# Charge and packing in a minibinder against ribosomal protein bL25

The site on large ribosomal subunit protein bL25 from Finegoldia magna posed a problem of mixed chemistry. Small nonpolar patches lay among acidic and basic side chains, spread over a helix, strands and loops. A binder had to cover those patches while accommodating charges that are costly to remove from water.

Target sequence: MTNYKLDMQKRDKVGSNAVRKLRVKELIPGVIYGKDFEPINVTVDEKELRKVHLMAGTSSLIDVKVDGEEHTVIIKDVQKHPFKNHYVHVDFKEIKMGEVANFTIPVVLEGRDEIRLQPSVLMQLLDEVEIECLPKNLPNEAAVSVIDMQYGDTFEVKDLDVFKNPDIKVLNDETEAVCSLSEPKEEVIEEDVEEVSADVPTVSETEEEDAE

Starting binder, 66 residues in three helices: SEEEYRRRQRIAERLLREKIYKLRKRGIEPTEDDALAIYDALMEVVEEFQKLGDWYEQDVARIFLN

The two are predicted to dock like this:
């Protein structure tokens, strides 16, 4: 098994001024933390962090070497600049391979570009799920095929492939909506849609509007 | 605005994940450099759609996931 790799160095200095000097040098401050583990303040090269983060997200194991000591971690959180593609800070969580842990993994809608029913609008309602598993059972994503969805279908967390895996506990509510498919409406419109009243049913009592 | 930029980043990241997933299903393992190049291309397209007005994530997806 090949984990992603990332070299780091411990940093002695903390505080806003020290952190700002690191970013001028394109080094990103971070912390490694974990259960029964003294937090380690680290620095990492921005380009290397970005490459690893784009592949690993928060759902893949990373082997880090901090001044010669090896740790297995995940990226728990990144802080990005609000208007530039720059990293400001990164949090790593140490992972013990023999212990169950919580992970956040992305939801992937398989075949989004190949949906048979057209025209259609697919809306993704849930981007990520929380799971609990041993690290060796950590999947890269939670997936469901959307190719055969019909208008008005809503897929839920229970429809994700990871929900059926006995080695993984999905922490989200099984009925939480993941995605839905709908028909685009022509009458959405900028047009002044007139009510259609050609065959108005006689409905006493009602408020009636010509619906449809 | 700051929220709109972050939304576009999230969409690019989501579509990157789906592209990687699709490549892996074909037996292709992208490199870290491949992921960076794909992400940069996704951001360029998302920014161009933003300039043109209203757009849906599915429009970008149809371009990049084929």
């Amino acid at each position: 098994m090949t984990n992603y790799k990332l070299d780091m160095q411990k940093r002695d200095k903390v505080g806003s001024n020290a952190v700002r000097k690191l970013r001028v040098k394109e080094l990103i401050p971070g912390v490694i933390y974990g259960k029964d583990f003294e937090p380690i303040n680290v620095t990492v090269d921005e380009k290397e962090l970005r490459k690893v983060h784009l592949m690993a997200g928060t759902s893949s194991l990373i082997d880090v070497k901090v001044d010669g000591e090896e740790h297995t971690v995940i990226i728990k959180d990144v802080q990005k600049h609000p208007f530039k593609n720059h990293y400001v800070h990164v949090d790593f969580k140490e992972i013990k391979m023999g212990e169950v842990a919580n992970f956040t993994i992305p939801v992937v809608l398989e075949g989004r570009d190949e949906i048979r029913l057209q025209p259609s609008v697919l809306m993704q309602l849930l981007d990520e799920v929380e799971i609990e598993c041993l690290p060796k059972n950590l999947p890269n994503e939670a997936a469901v095929s959307v190719i055969d969805m019909q208008y008005g279908d809503t897929f839920e967390v229970k429809d994700l492939d990871v929900f059926k895996n006995p080695d993984i506990k999905v922490l989200n509510d099984e009925t939480e909506a993941v995605c839905s498919l709908s028909e685009p409406k022509e009458e959405v419109i900028e047009e002044d849609v007139e009510e259609v009243s050609a065959d108005v049913p006689t409905v006493s009592e009602t408020e009636e509007e010509d619906a449809e | 605005s700051e929220e709109e930029y972050r939304r576009r980043q999230r969409i690019a990241e989501r579509l990157l994940r789906e592209k990687i997933y699709k490549l892996r299903k074909r037996g292709i393992e992208p490199t870290e450099d491949d992921a960076l190049a794909i992400y940069d291309a996704l951001m360029e397209v998302v920014e161009e759609f933003q300039k043109l007005g209203d757009w849906y994530e599915q429009d970008v997806a149809r371009i990049f996931l084929n």

All structures and binding outcomes here were computed predictions, and none was measured in an experiment. Each step applied one or two edits to the parent, meaning the best design so far, and was compared with it.

## The helical patch and the charged loop

In step 1, Tyr39Val was predicted to be tolerated, and the parent was kept. On the binder's second helix, valine packed against target Leu54 as tyrosine had, suggesting that a small nonpolar side chain could do the ring's job. Elsewhere, binder Glu13 lost its salt bridge to target Lys80, while binder Pro30 gained packing against target Met55.

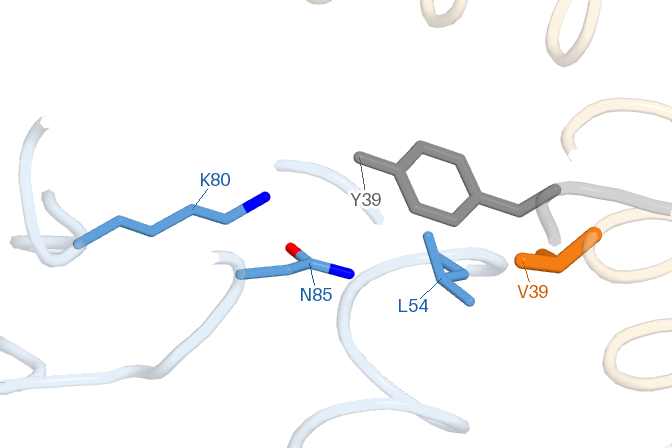
Tyr39Val is shown with the old side chain in gray, the new one in orange, and target Leu54, Lys80 and Asn85 in blue. These views use one predicted model apiece and draw its polar contacts as dashes; the text follows the consensus of the predictions, so the two can differ.

Step 2, Lys22His, was predicted to bind more weakly and was dropped. From the first helix, lysine had formed salt bridges with Asp113 and Glu114 in a target loop. Histidine, shorter and mostly uncharged at neutral pH, only grazed target Gly111, so the loss of charge pairing was the likely cost.

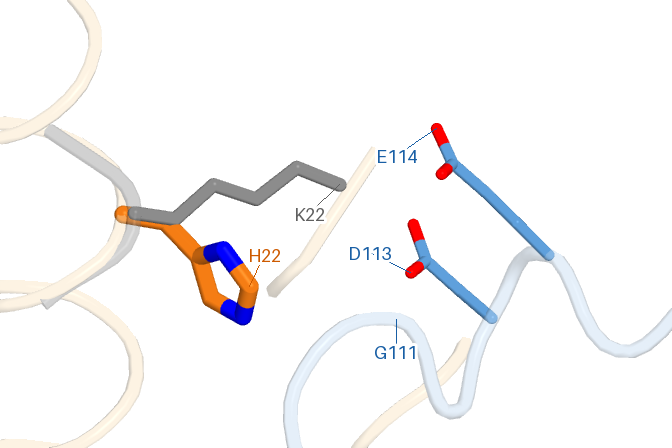
Lys22His is shown with target Gly111, Asp113 and Glu114.

Arg14Pro + Glu32Asn, in step 3, ranked far worse and was discarded. In the parent, Arg14 had packed against target Gln124 and paired with Asp127, while binder Glu32 lay against target Lys51 and Met55. The variant could not be placed reliably on the target. Proline lacks a backbone amide hydrogen and may have disrupted the first helix, but the effects of the two edits were not separated.

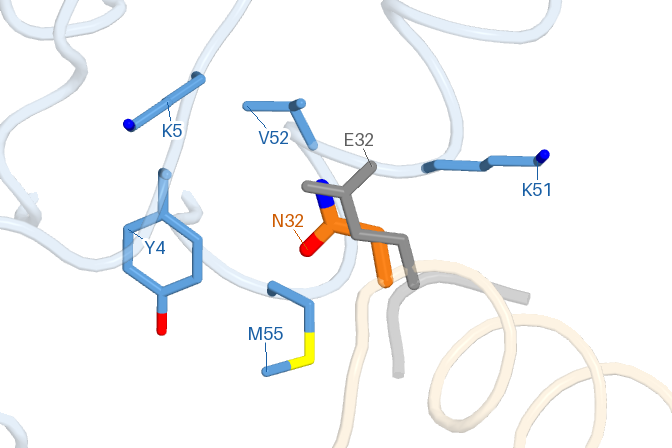
Glu32Asn is shown with target Tyr4, Lys51, Val52 and Met55.

With Arg14His in step 4, predicted binding was weaker, so arginine stayed. Histidine still touched target Asp127 but gave up the salt bridge and the packing against target Gln124. It also removed a positive charge from beside target Arg112, a relief that apparently did not repay those losses.

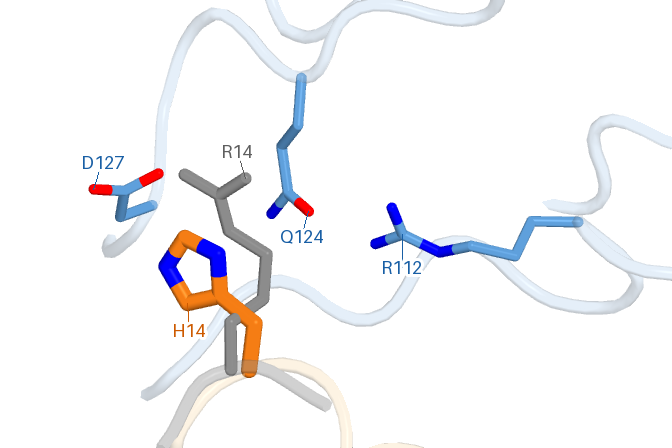
Arg14His is shown with target Arg112, Gln124 and Asp127.

Step 5 combined Ser1Leu + Glu29Ser and ranked about the same, leaving the parent in place. At the binder's amino terminus, leucine brushed target Phe83 as lightly as serine had. In the loop after the first helix, Ser29 lost glutamate's faint contact with target Tyr4 and Met55. Both positions seemed peripheral to the packed interface.

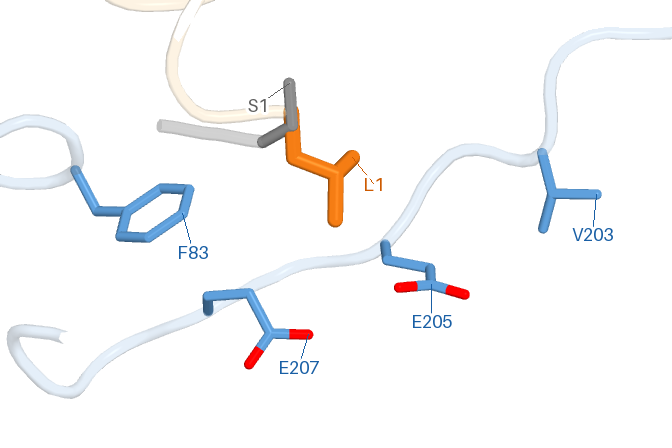
Ser1Leu is shown with target Phe83, Val203, Glu205 and Glu207.

Glu32Tyr, in step 6, was expected to hurt binding and was not kept. Glutamate on the second helix had rested against target Lys51 and Met55, whereas tyrosine retained only Lys51. Binder Leu36 also lost contact with that lysine, and binder Glu57 lost its salt bridge to target Arg112. The bulky ring may have changed how the binder sat against the target helix.

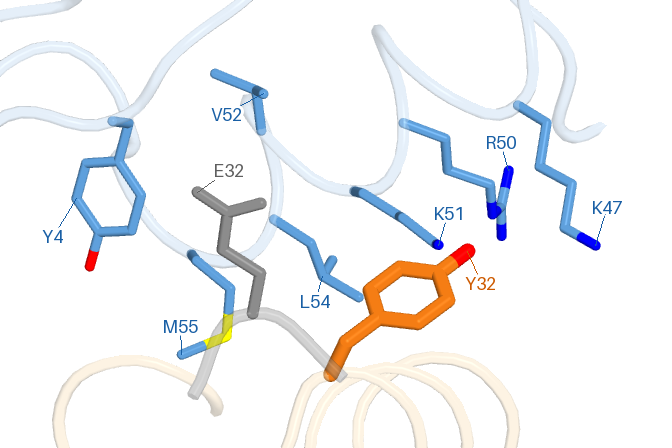
Glu32Tyr is shown with target Arg50, Lys51, Val52, Leu54 and Met55.

## The central face of the first helix

In step 7, Glu18Lys was predicted to be severely damaging and was rejected. Glutamate had packed against target Val108 and Arg112 and formed a salt bridge with the arginine. No dependable binding arrangement emerged for the variant. Repulsion between the long, positive lysine and target Arg112 was a plausible cause.

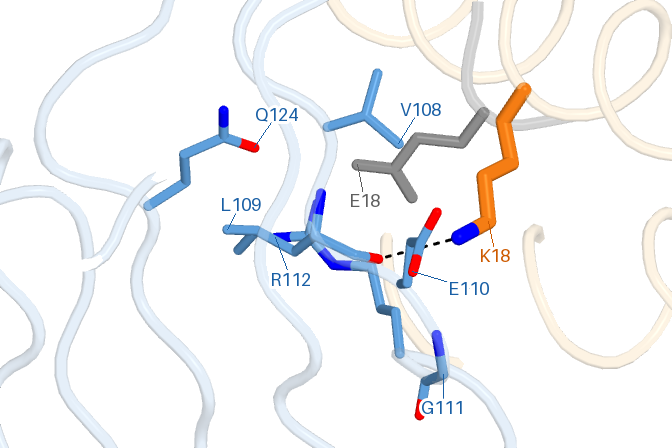
Glu18Lys is shown with target Val108, Glu110, Arg112 and Gln124.

Step 8, Tyr21Arg, ranked worse, and tyrosine was retained. The ring had covered target Val108, Glu110, Glu141 and Ala143, with a hydrogen bond to Glu110. Arginine formed salt bridges with target Glu110, Glu141 and Asp161 but no longer packed against the valine or alanine. Covering this nonpolar surface appeared to be worth more than new ion pairs, which must compete with water.

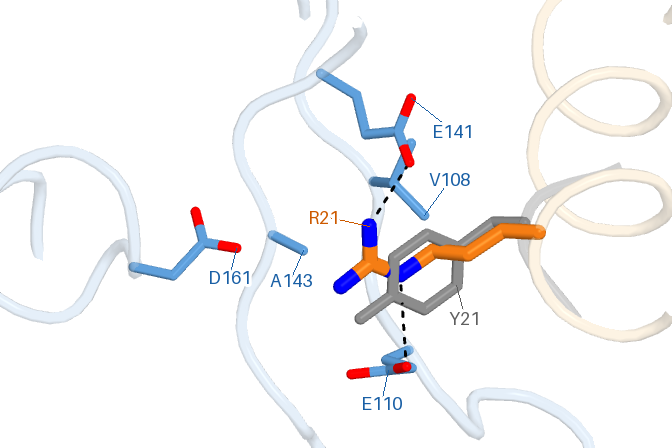
Tyr21Arg is shown with target Val108, Glu110, Glu141, Ala143 and Asp161.

After Arg17Phe in step 9, the design was predicted to bind more weakly and was set aside. Arginine had hydrogen-bonded to the backbone of target His53, Leu54 and Met55, and packed against Met55 and Pro106. Phenylalanine, whose ring cannot donate such bonds, kept only Pro106. Binder Tyr21 and Leu36 also lost some packing, hinting that the rigid ring disturbed the surrounding fit.

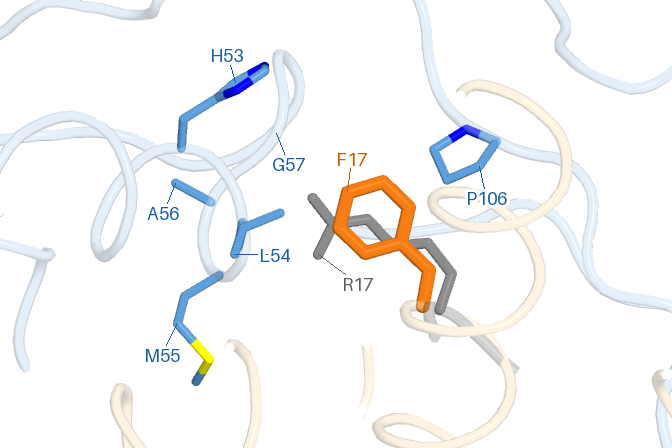
Arg17Phe is shown with target His53, Leu54, Met55 and Pro106.

Step 10 introduced Arg24Phe, for which predicted binding was far weaker, and the parent stood. Near the end of the first helix, arginine had hydrogen-bonded to target Tyr4. The variant's position on the target was uncertain. A polar or positive group may have been needed here, although that bond alone hardly explained so large a drop.

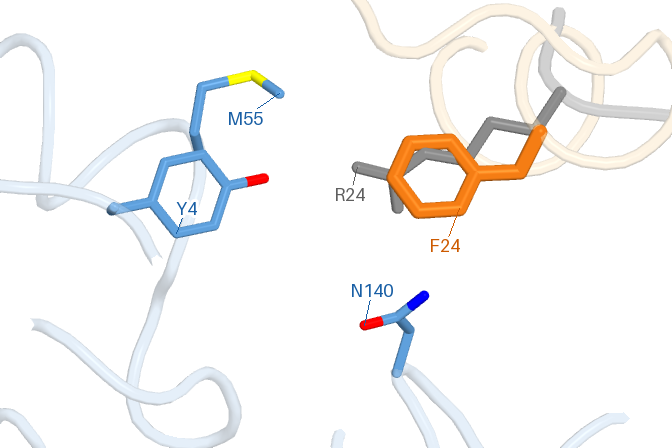
Arg24Phe is laid onto the parent's pose, with target Tyr4, Met55 and Asn140.

Arg17Leu + Asp33Asn, in step 11, was predicted to be tolerated but did not replace the parent. Leucine kept only the packing against target Pro106, and Asn33 turned a salt bridge with target Lys51 into a hydrogen bond. Binder Arg62 gained contact with target Asp113. The backbone bonds made by Arg17 were thus dispensable in this combination. Leucine may have fitted better than phenylalanine, or the second edit may have compensated.

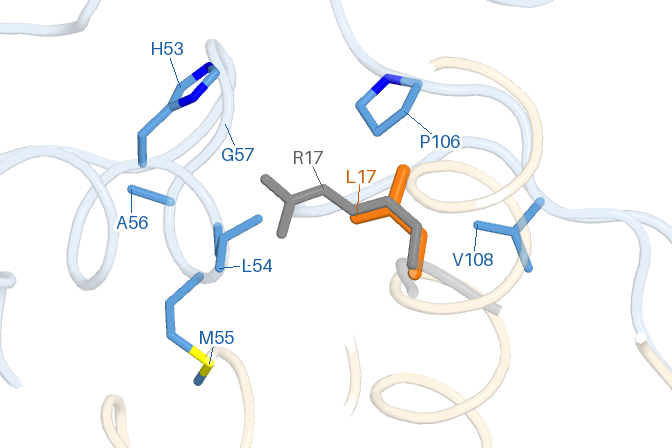
Arg17Leu is shown with target His53, Leu54, Met55, Pro106 and Val108.

## The binder's loops and the surface around target Arg112

In step 12, Glu29Lys was predicted to bind more tightly and became the parent. Glutamate in this loop had only skimmed target Tyr4 and Met55, and lysine made no lasting contact. Binder Asp33 gained packing against target Lys51, while binder Glu18 lost packing against target Arg112. These shifts did not clearly explain the gain. Because serine had brought no benefit in the paired edit of step 5, the positive charge may have mattered, perhaps through long-range attraction to a target that is acidic overall.

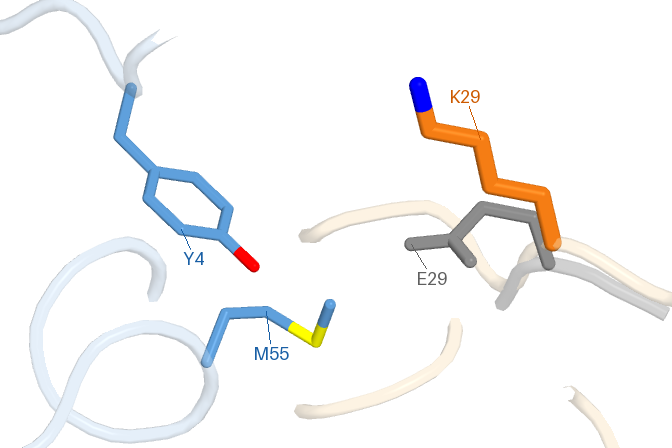
Glu29Lys is shown with target Tyr4 and Met55.

Step 13, Glu18Ala, was predicted to be advantageous and was carried forward. Alanine gave up the salt bridge to target Arg112 and made only slight contact with Val108. However, binder Leu15 now packed against that arginine, binder Gln58 hydrogen-bonded to its backbone, and binder Arg14 no longer lay close to its charge. A small, neutral side chain probably let the neighbors settle more favorably, without the repulsion suspected for lysine.

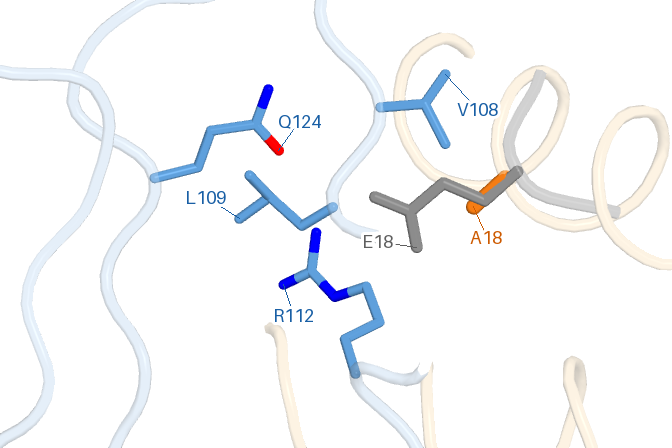
Glu18Ala is shown with target Val108, Leu109, Arg112 and Gln124.

Tyr56Glu ranked worse in step 14 and was dropped. From the loop before the third helix, tyrosine had packed against target Val121, which glutamate scarcely reached. A short, charged side chain was probably a poor substitute for an aromatic ring against this nonpolar residue.

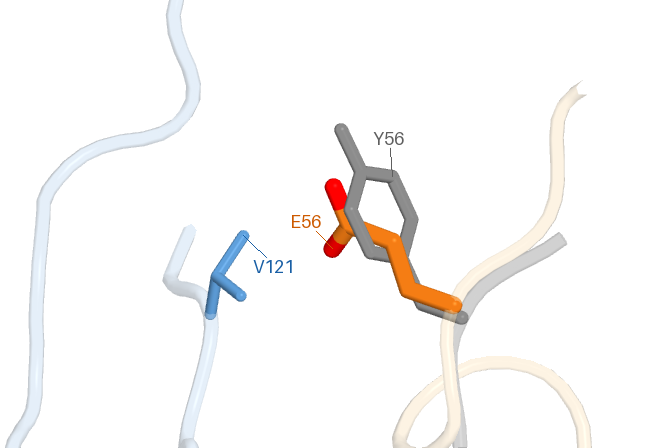
Tyr56Glu is shown with target Val121.

## The rim and the second helix

With Glu2Pro in step 15, predicted binding was essentially unchanged, and the parent was kept. Proline lay against target Pro82 and Phe83 just as glutamate had, so this contact seemed not to need a charge. Proline is also generally easier to accommodate at the start of a helix than in its middle.

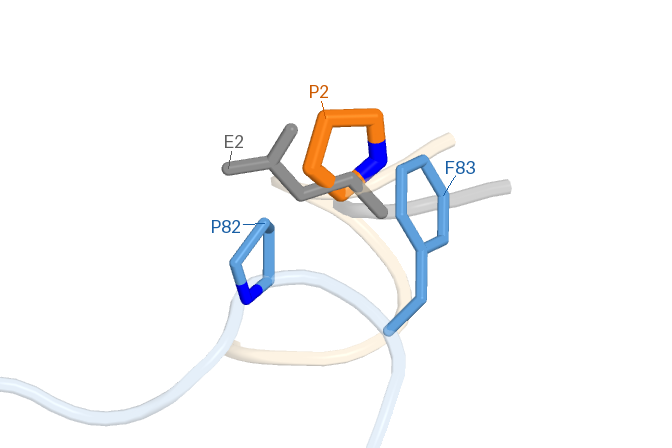
Glu2Pro is shown with target Pro82 and Phe83.

Step 16, Leu15Ile + Leu52Lys, was expected to help binding, and both edits entered the parent. Isoleucine lost leucine's packing against target Arg112, while position 52 on the second helix had no persistent target contact before or after. Elsewhere, binder Arg24 gained a salt bridge to target Glu141. This step alone could not assign the gain to either edit.

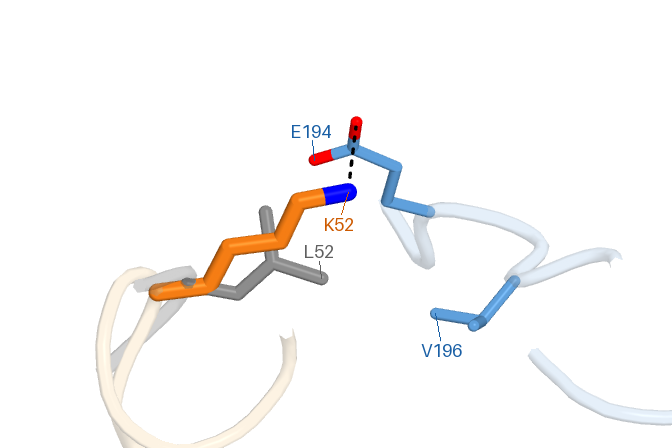
Leu52Lys is shown with the old binder laid onto the new pose, alongside target Glu194 and Val196.

The reversal Ile15Leu, in step 17, ranked about the same, so isoleucine stayed. Leucine regained its contact with target Arg112, and binder Arg24 traded the salt bridge with target Glu141 for a hydrogen bond to Tyr4. This pointed to Lys52 as the likelier source of the previous gain. Direct contacts offered no explanation, though attraction to the acidic target was again possible.

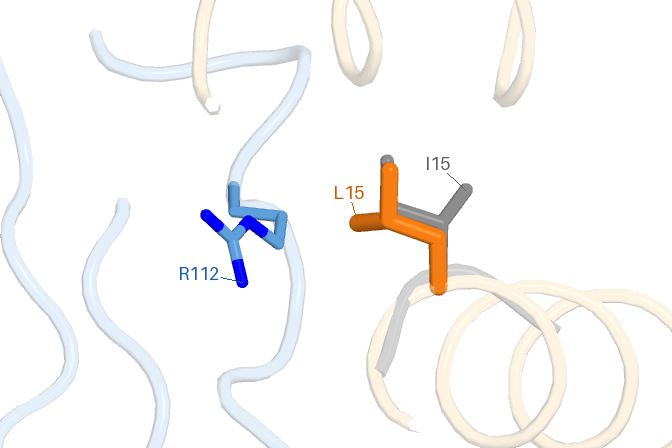
Ile15Leu is shown with target Arg112.

In step 18, Tyr39Arg was predicted to bind far more weakly and was rejected. Tyrosine had rested against target Leu54, and the variant yielded no trustworthy complex. Since valine had been tolerated, losing the ring was unlikely to be the whole cause. More plausibly, a long, positive side chain was unsuited to a nonpolar contact near target Lys80.

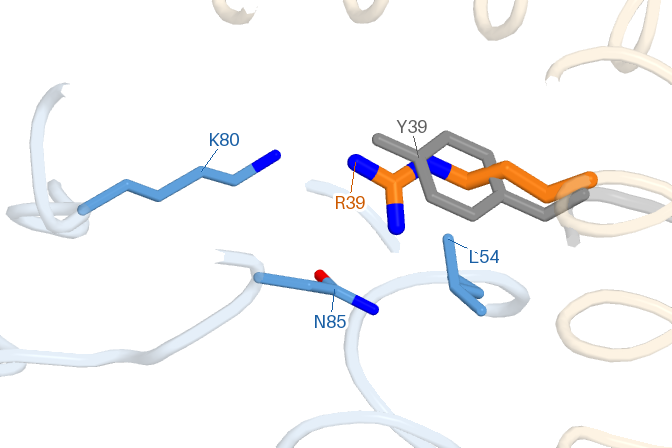
Tyr39Arg is laid onto the parent's pose, with target Leu54, Lys80 and Asn85.

## The interface as a whole

The best design came from step 16 and carried Leu15Ile + Glu18Ala + Glu29Lys + Leu52Lys. It ranked far better than the start, and its interface was predicted with confidence.

Final binder sequence: SEEEYRRRQRIAERILRAKIYKLRKRGIKPTEDDALAIYDALMEVVEEFQKKGDWYEQDVARIFLN

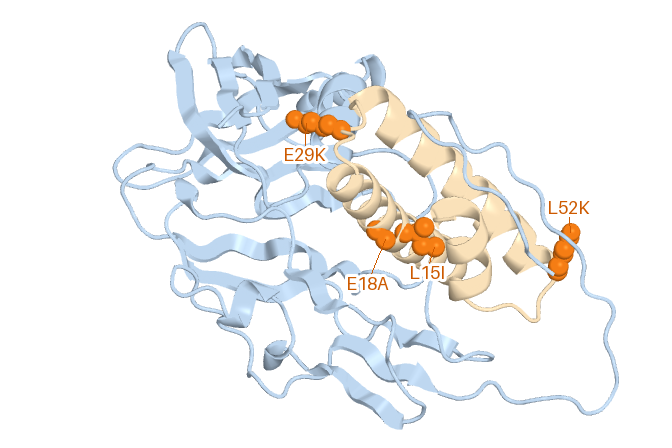
The final complex is shown with the target in pale blue, the binder in pale orange, and side chains that differ from the start as orange spheres.

The binder's first helix ran from target Pro82 and Phe83 to the strand surface around Val108. Its second helix covered target Lys51, Leu54 and Met55, and its third met target Arg112 and Asp113. The target's tail also packed against the binder through Val196, Val200, Pro201 and Val203, although no step directly tested those contacts.

For packing, the predictions favored tyrosine at binder position 21 over target Val108 and Ala143, tyrosine at 56 against target Val121, and tyrosine or valine at 39 against target Leu54. For polar contacts, they favored binder Arg14 beside target Asp127, binder Lys22 beside target Asp113, and binder Arg24 within reach of target Tyr4 or Glu141. Glutamate suited binder position 32 and arginine suited 17, where leucine was tolerated in a paired edit. Position 18 did best with small, neutral alanine, even at the price of a salt bridge. Lysine was favored at 29, and probably at 52, without steadily touching the target.

The predictions argued against adding positive charge at binder positions 18, 21 and 39, placing aromatic rings at 17, 24 and 32, substituting histidine at 14 or 22, or putting an acid at 56. Proline in the middle of the first helix remained suspect. Overall, they favored extra positive charge around the edges of the interface, with uncharged side chains kept over the target's nonpolar patches.